# Side chains at a nanobody interface with dephospho-CoA kinase

Our target was bacterial dephospho-CoA kinase, the enzyme that completes the synthesis of coenzyme A. The site lay mostly toward its C-terminus, where a short strand, neighbouring helices and loops mixed hydrophobic side chains with many charged ones.

The target sequence was: MSRILHVGLTGGIASGKSAVSQRLAEHGAIIIDADQLAREVVEVGTEGLAEVIAEFGQDVVGEDSSLDRTALGNVIFDDDDARGRLNAIIHPRVREAAARLRDAAPEGSVVVEDIPLLVETGQQDRFDVLVVVEAPEEERLRRMGEERGMDRSEAESRMSAQTTDRERAAAADVVLDNSGTLEELHAQTDRLWTELRTQIR

The starting binder, a nanobody of 119 residues, was: EVQLLESGGGEVQPGGSLRLSCAASGFTFDFLNLSWYRQAPGKQREWVSVITGYGSTEYAESVKGRFTISRDNAKNTLYLQMSSLRAEDTAVYYCAKKRLALGGGGYYWGQGTLVTVKP

Modelled complex:
């Protein structure tokens, strides 16, 4: 039977998960990035954009007919019903796009789904392998402040809204340690790749 | 094939200590997360502790500060040092590894080793 290895990749906010995802892609992994798919399903010319316009009106598109993300953000700001209606348009299309990517994967592929809230939403059992990226709390706070302009109180609030390192580690098959250099994280990722390849033979 | 063999259980007085061992084979021991679980009579199996391939450890709140998980990659052995034991720690203890096999999750389990803390 045709086989692919399904890998879930997650980690806390600012853990360095994207560096791991990029490195696995360099090895030949097929990356399913849910945030990227959400952007793609509402690009110019898509049924998704047409549905967003039908739901929220022309005020959410810019002069070039593309989605005006600022305008849409204003519409759904502090409006749970609007956010729910938007999600009802986006989520099915993202799921379909992810399924098409999985179905198109060549036999013997490693398919990695990058899901920021994987453990929080109870998706652990969807995957053959669950990989968690960890980084020290103070480093994550530093990255959110220095790289994203987030004050410390807001950064701490966002971290507290996610599950704990304990819960992620308990669910994981592999934890990658981003407490050192990027080169060290890459070395761990390269070793992970070797192990994943042995699982699909 | 994956094999996990627990040992070191026995009877102990409250406040006592035991060291459990799990001899492992059939997989790349030094890279993967390994866990201890336990099952008390009449209860569901519960997670106790995990150690990552890079040495990070996490514990269930009920055992934190009393139990220490460790691994010896040269001997392919996982350990659980238990101290300050209480009656509620009485259970069969299992070492566990999640399957990394195509076609689904699940766990490889050992046969278990019984720990009894006298009332």
């Amino acid at each position: 039977m045709s086989r692919i290895l399904h890998v879930g990749l997650t980690g806390g906010i600012a853990s360095g998960k994207s560096a791991v995802s990029q490195r696995l892609a360099e090895h030949g992994a097929i990356i399913i990035d849910a945030d990227q798919l959400a952007r793609e399903v509402v690009e110019v010319g898509t049924e998704g954009l047409a549905e967003v316009i039908a739901e929220f009106g022309q005020d959410v598109v810019g002069e070039d007919s593309s989605l005006d993300r600022t305008a849409l953000g204003n519409v759904i700001f502090d409006d749970d019903d609007a956010r729910g209606r938007l999600n009802a348009i986006i989520h099915p299309r993202v799921r379909e796009a992810a399924a098409r990517l999985r179905d198109a994967a060549p036999e013997g592929s490693v398919v990695v789904e990058d899901i920021p809230l994987l453990v929080e939403t109870g998706q652990q059992d969807r995957f053959d392998v669950l990989v968690v990226v960890e980084a020290p709390e103070e480093e994550r706070l530093r990255r959110m402040g220095e790289e994203r302009g987030m004050d410390r109180s807001e950064a701490e609030s966002r971290m507290s809204a996610q599950t704990t390192d304990r819960e992620r580690a308990a669910a994981a098959d592999v934890v990658l340690d981003n407490s050192g250099t990027l080169e060290e994280l890459h070395a761990q990722t390269d070793r992970l790749w070797t192990e994943l390849r042995t699982q699909i033979r | 094939e994956v094999q996990l063999l627990e040992s070191g259980g026995g009877e102990v007085q409250p406040g006592g200590s035991l060291r459990l061992s799990c001899a492992a084979s059939g997989f790349t021991f030094d890279f993967l997360n390994l866990s201890w679980y336990r099952q008390a009579p009449g209860k569901q199996r519960e997670w106790v502790s995990v150690i990552t391939g890079y040495g990070s450890t996490e514990y269930a709140e009920s055992v934190k500060g009393r139990f220490t998980i460790s691994r010896d990659n040269a001997k392919n052995t996982l350990y659980l040092q238990m101290s300050s034991l209480r009656a509620e720690d009485t259970a069969v203890y299992y070492c566990a590894k999640k399957r990394l096999a195509l076609g689904g999750g699940g766990y490889y389990w050992g046969q278990g080793t019984l720990v009894t803390v006298k009332p």

Every structure and outcome here was computed, not measured. Numbering runs sequentially along each chain rather than by an antibody scheme. Each trial was compared with the working design, meaning the best one so far.

## CDR3 and the flank of CDR2

Trial 1 put arginine in place of Leu100, and the predicted effect was strongly positive. The leucine had rested against the target's Val129, Asp173 and Gln199. Arginine stayed against Val129 and Gln199 and hydrogen-bonded to the latter, so a long, positive donor probably suited this acidic neighbourhood. The substitution entered the working design.

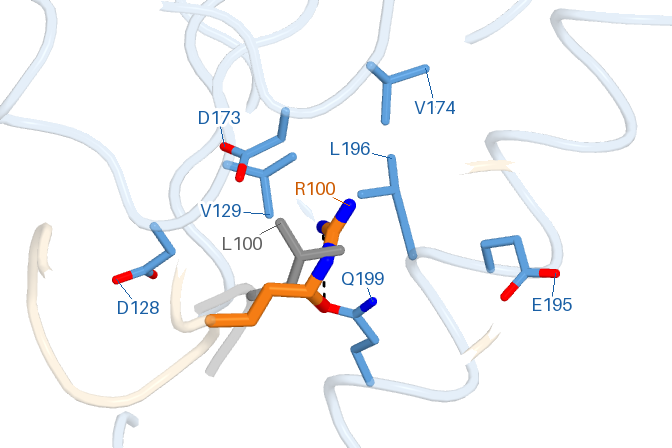
Arginine (orange) in place of Leu100 (gray), with target residues in blue, including Val129, Asp173 and Gln199. Here and below, any dashes link polar atoms that lie close in one sampled model; the text goes by what most predictions agree on, which may be fewer bonds.

In trial 2, serine in place of Leu102 was predicted to be tolerated. The leucine by then had no stable contact, and serine only grazed the target's Asp128, so little seemed at stake. Leucine stayed.

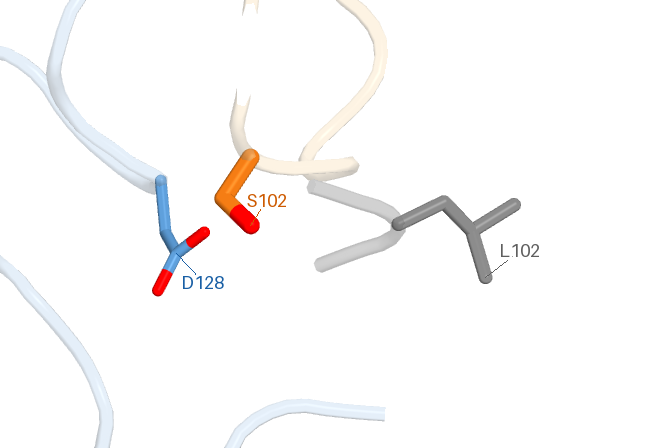
Serine in place of Leu102 near target Asp128, with the old binder laid onto the new pose.

With aspartate in place of Glu58, the nanobody of trial 3 was less likely to bind, by the model. Glutamate had leaned on the target's Arg166, near the like-charged Glu134. Aspartate formed a salt bridge with Arg166, but among other shifts, binder Tyr54 lost its hydrogen bond to Glu134 and binder Val50 left target Ala169. Those losses may have outweighed the bridge.

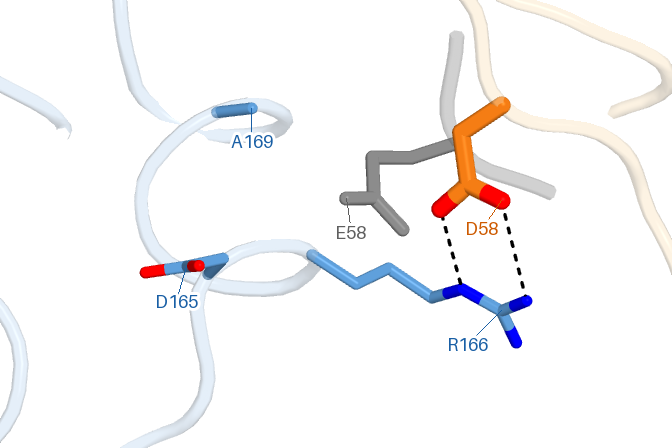
Aspartate in place of Glu58, beside target Asp165, Arg166 and Ala169.

## CDR1 and the target's backbone

Trial 4 combined aspartate in place of Phe31 with lysine in place of Leu32, a pair predicted to be severely damaging. The phenyl ring had nestled among the target's Val174, Arg191, Leu192 and Glu195, while the leucine made only glancing contact. The variant could not be placed reliably. A charge in that partly hydrophobic patch was a plausible cause, although neither substitution was tested alone.

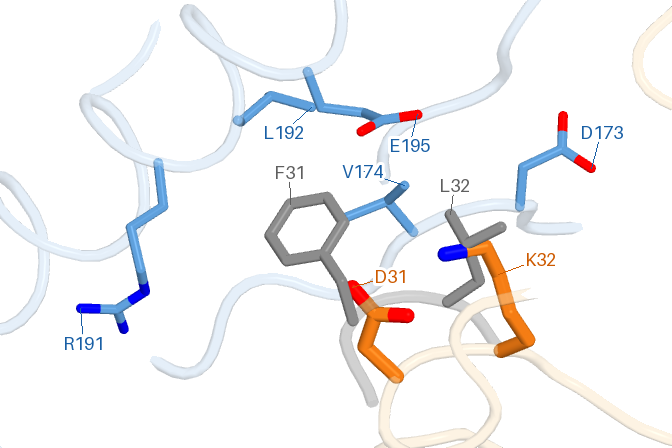
Aspartate in place of Phe31 and lysine in place of Leu32, near target Val174, Arg191, Leu192 and Glu195.

Trial 5 put aspartate in place of Asn33 and leucine in place of Val50, with a strongly negative predicted effect. Asn33 had hydrogen-bonded to the target's backbone at Ala169, Ala172 and Val175, and Val50 had touched Ala169. No dependable pose emerged, and either substitution could have contributed.

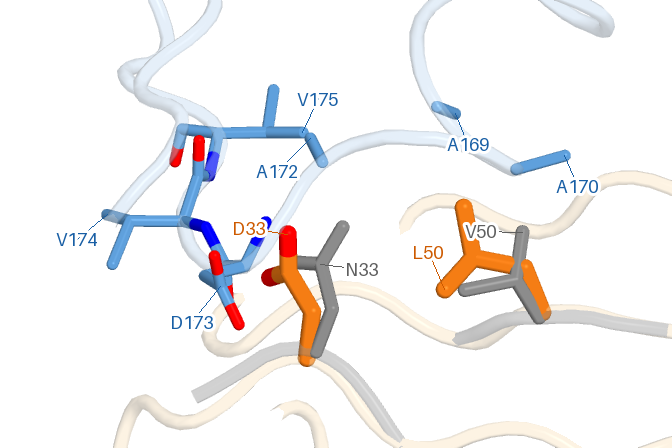
Aspartate in place of Asn33 and leucine in place of Val50, laid onto the earlier pose beside target Ala169, Ala172 and Val175.

Trial 6 took aspartate in place of Asn33 alone, and this too was far less likely to bind, by the model, with no trustworthy pose. Aspartate resembles asparagine in shape but cannot donate hydrogen bonds from its side chain. It presumably left backbone carbonyls unpartnered while bringing negative charge toward the target's Asp173.

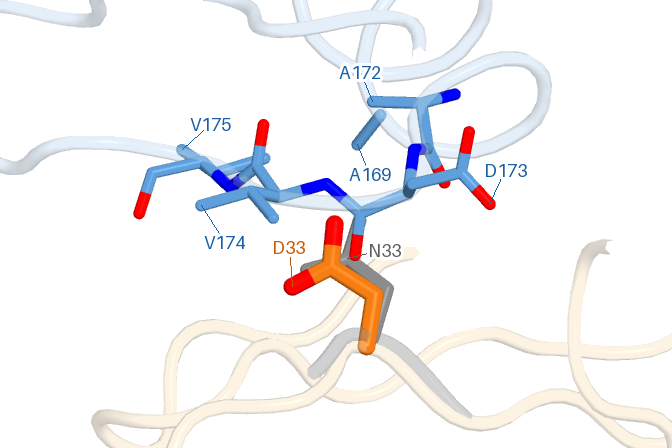
Aspartate in place of Asn33, laid onto the earlier pose beside target Ala169, Ala172 and Asp173.

## CDR3 and its neighbouring loops

Asparagine in place of Arg100, in trial 7, had a negative predicted effect. Arginine's contacts with the target's Val129 and Gln199 gave way to a light brush against Asp128 and Ile200. Polarity alone was apparently no substitute for arginine's reach and charge.

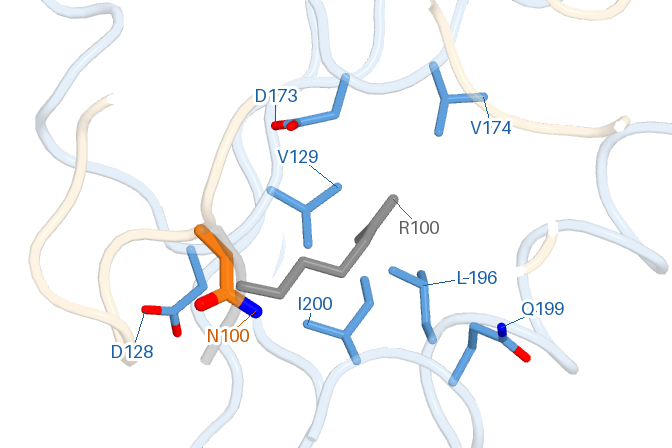
Asparagine in place of Arg100, among target Asp128, Val129, Gln199 and Ile200.

Trial 8 placed proline in place of Gly105, and the predicted effect was neutral. Proline settled against the target's Asp125, which glycine had scarcely reached, but the closer contact brought no evident benefit. Glycine was kept.

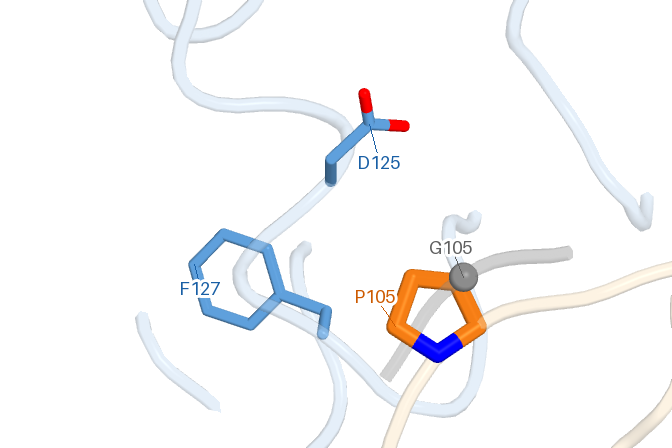
Proline in place of Gly105, near target Asp125 and Phe127.

In trial 9, tyrosine in place of Asn33 and asparagine in place of Gly104 were together predicted to be very damaging. Gly104 had only skimmed the target's Asp125, whereas Asn33 had fitted closely against the target's backbone. A bulky ring there was the likelier problem, but the paired change and an uncertain pose left that unproven.

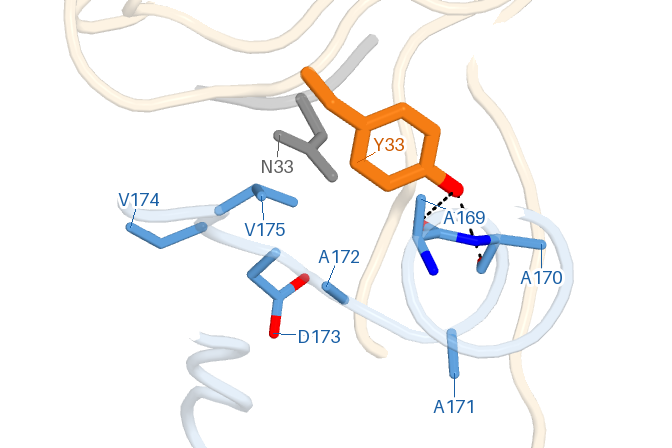
Tyrosine in place of Asn33, beside the target stretch from Ala169 to Val175.

Trial 10 brought isoleucine in place of Phe31 and phenylalanine in place of Tyr54, and the variant was about as likely to bind, by the model. Isoleucine held on to the target's Val174 and Leu192, trading Arg191 and Glu195 for Leu176 and Gln188. Phenylalanine lost the hydrogen bond to target Glu134 but lay along Val175, Leu176 and Asp177. The pose shifted, and binder Arg100 gained a salt bridge to target Asp173, so gains may have balanced losses. The pair was not adopted.

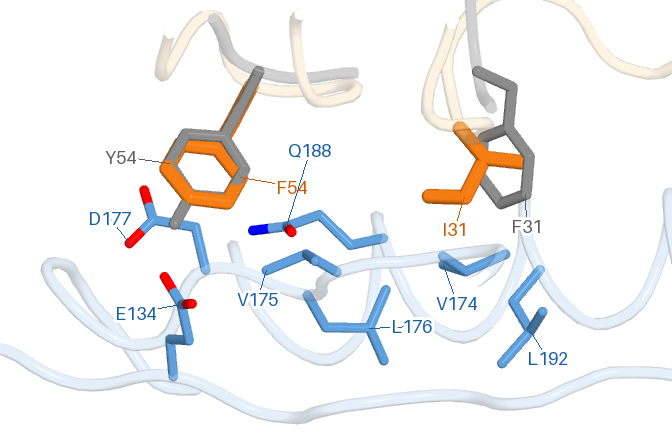
Isoleucine in place of Phe31 and phenylalanine in place of Tyr54, with target Glu134, Val174 to Asp177, and Leu192.

Threonine in place of Gly104 was predicted to be tolerated in trial 11. Glycine's faint contact with the target's Asp125 vanished, and threonine found no lasting partner. Binder Lys98 and Arg100 picked up contacts without any net advantage, and glycine remained.

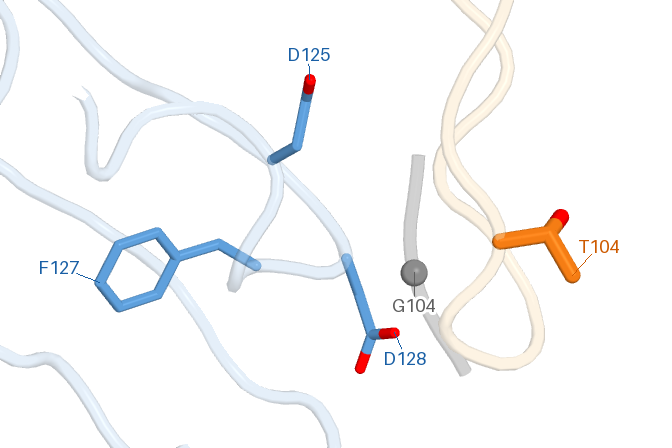
Threonine in place of Gly104, near target Asp125, Phe127 and Asp128.

## CDR2 over the target's strand

Trial 12 put glycine in place of both Tyr54 and Ala101, and the predicted effect was sharply negative. The tyrosine had covered the target's Val175 and Asp177 and hydrogen-bonded to Glu134, while the alanine had hardly met Asp128. No reliable pose remained. Losing the ring seemed the simplest explanation, though a floppier CDR3 could also have mattered.

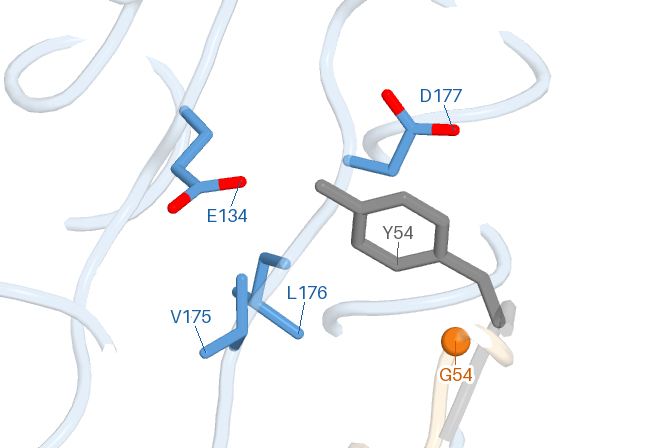
Glycine in place of Tyr54, beside target Glu134, Val175 and Asp177.

In trial 13, asparagine in place of Tyr54 made the nanobody much less likely to bind, by the model. The bond to the target's Glu134 was gone, and asparagine merely brushed Val175, Asp177 and Gln188. This single substitution suggested that the strand favored a broad, largely nonpolar partner.

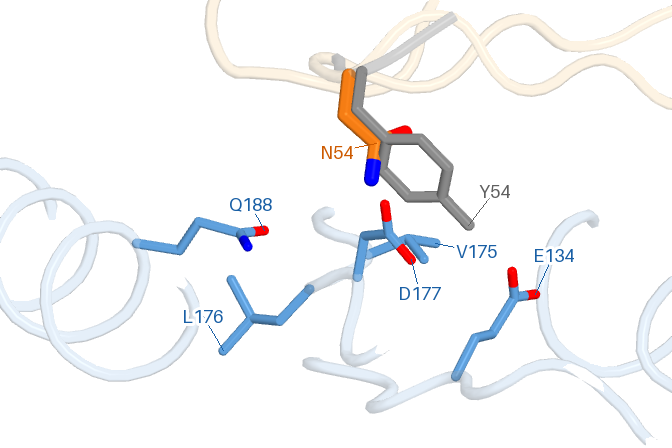
Asparagine in place of Tyr54, with target Glu134, Val175, Asp177 and Gln188.

## CDR1 and CDR3 around the C-terminal helix

Phenylalanine in place of Arg99, in trial 14, was predicted to be damaging. Neither side chain engaged the target steadily, so direct contacts did not explain the result. The effect may have been indirect, since the accompanying rearrangements cost binder Tyr54 its bond to target Glu134 and binder Lys98 its contact with target Asp173.

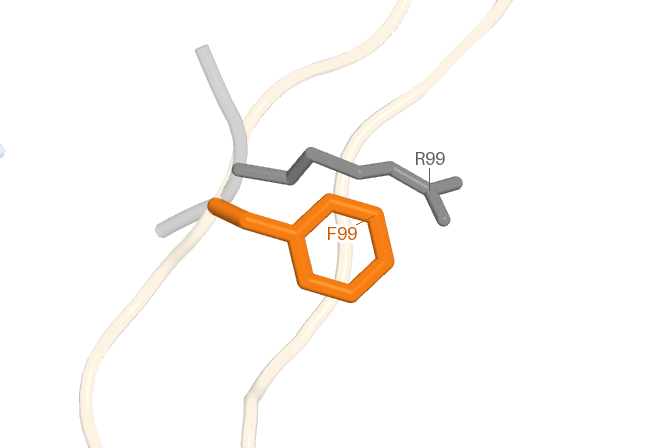
Phenylalanine in place of Arg99, with no target residue close enough to draw.

Trial 15 tested asparagine in place of Thr28, and the predicted effect was negative. Threonine had sat against the target's Glu195 and hydrogen-bonded to it, whereas asparagine made only marginal contact. The hydroxyl was probably better positioned for that carboxylate than the amide was.

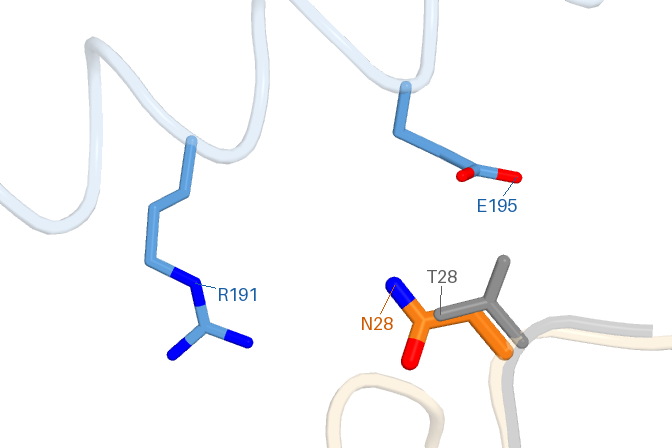
Asparagine in place of Thr28, near target Arg191 and Glu195.

Trial 16 combined tyrosine in place of Leu32 with arginine in place of Lys98, a pair predicted to be advantageous. Leucine had just grazed the target's Asp173 and Val174; tyrosine pressed against both and hydrogen-bonded to Glu195 and Gln199. Arginine preserved lysine's contact with target Asp173 and added a salt bridge to Asp125. Both offered donors to an acidic surface, so neither could take sole credit. Both joined the working design.

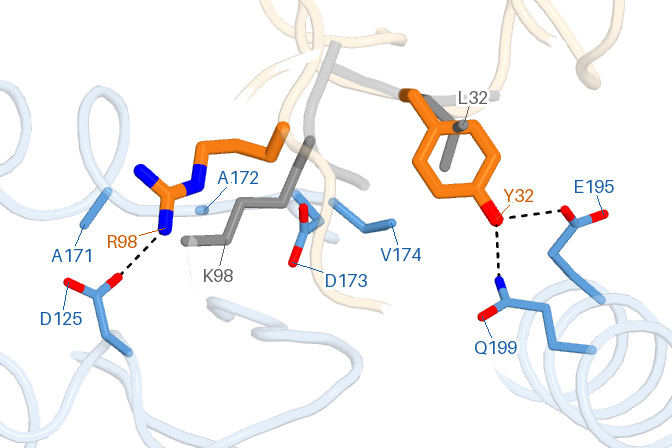
Tyrosine in place of Leu32 and arginine in place of Lys98, with target Asp125, Asp173, Glu195 and Gln199.

## CDR2 around the target's Glu134

With serine in place of Tyr54, the variant in trial 17 was less likely to bind, by the model. Serine kept only a slight contact with the target's Asp177, giving up Val175 and Glu134, and binder Tyr59 lost a backbone hydrogen bond to target Arg166. A hydroxyl without the ring apparently fell short.

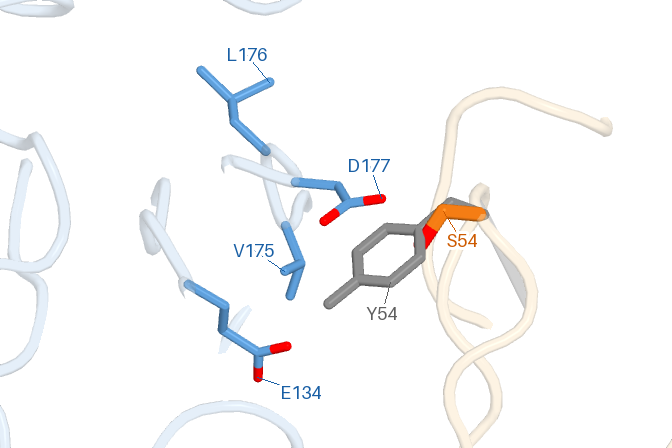
Serine in place of Tyr54, beside target Glu134, Val175 and Asp177.

Tyrosine in place of Glu58, in trial 18, had a positive predicted effect. Glutamate had simply rested on the target's Arg166. Tyrosine spread across Glu134, Asp165, Arg166 and Ala169 and hydrogen-bonded to Glu134. A large neutral donor plausibly suited this acidic patch better than either glutamate or aspartate, and it was kept.

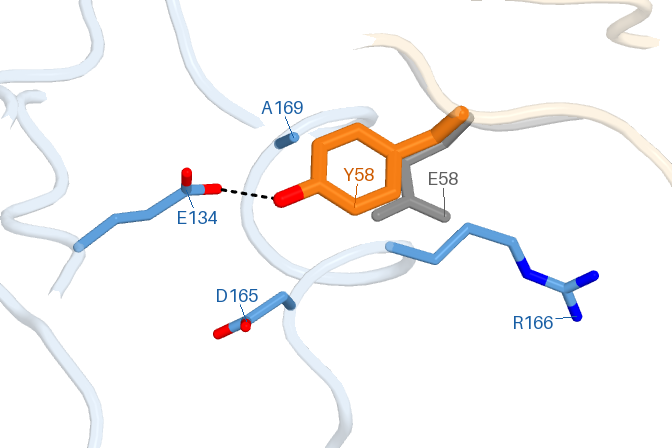
Tyrosine in place of Glu58, among target Glu134, Asp165, Arg166 and Ala169.

## The whole interface

The best design came from trial 18 and differed from the start by Tyr32, Tyr58, Arg98 and Arg100. By the model, it was far more likely to bind than the starting nanobody, and its interface was predicted with confidence.

Its sequence was: EVQLLESGGGEVQPGGSLRLSCAASGFTFDFYNLSWYRQAPGKQREWVSVITGYGSTYYAESVKGRFTISRDNAKNTLYLQMSSLRAEDTAVYYCAKRRRALGGGGYYWGQGTLVTVKP

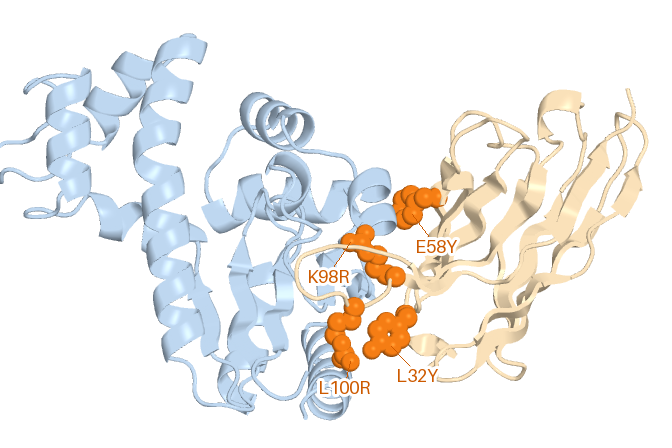
The final complex, with the target pale blue, the binder pale orange and the side chains that differ from the start as orange spheres.

So what did this target want from a binder? At the centre, the predictions favored asparagine at binder position 33 to bond with the target's backbone, a hydrophobic side chain at 31 and an aromatic ring at 54.

Around that centre, they favored hydrogen-bond donors facing the acidic surface: threonine at 28, tyrosine at 58, and tyrosine at 32 paired with arginine at 98. They also preferred arginine at 99 and 100, although the former had no steady partner and the latter ended up against target Asp128, having left its earlier contacts. Positions 102, 104 and 105 were indifferent to the single substitutions tried.

The predictions argued against aspartate at 33, small side chains at 54 and acids at 58. Less certainly, because the evidence came from paired substitutions, they also argued against bulk at 33 and charges at 31 and 32.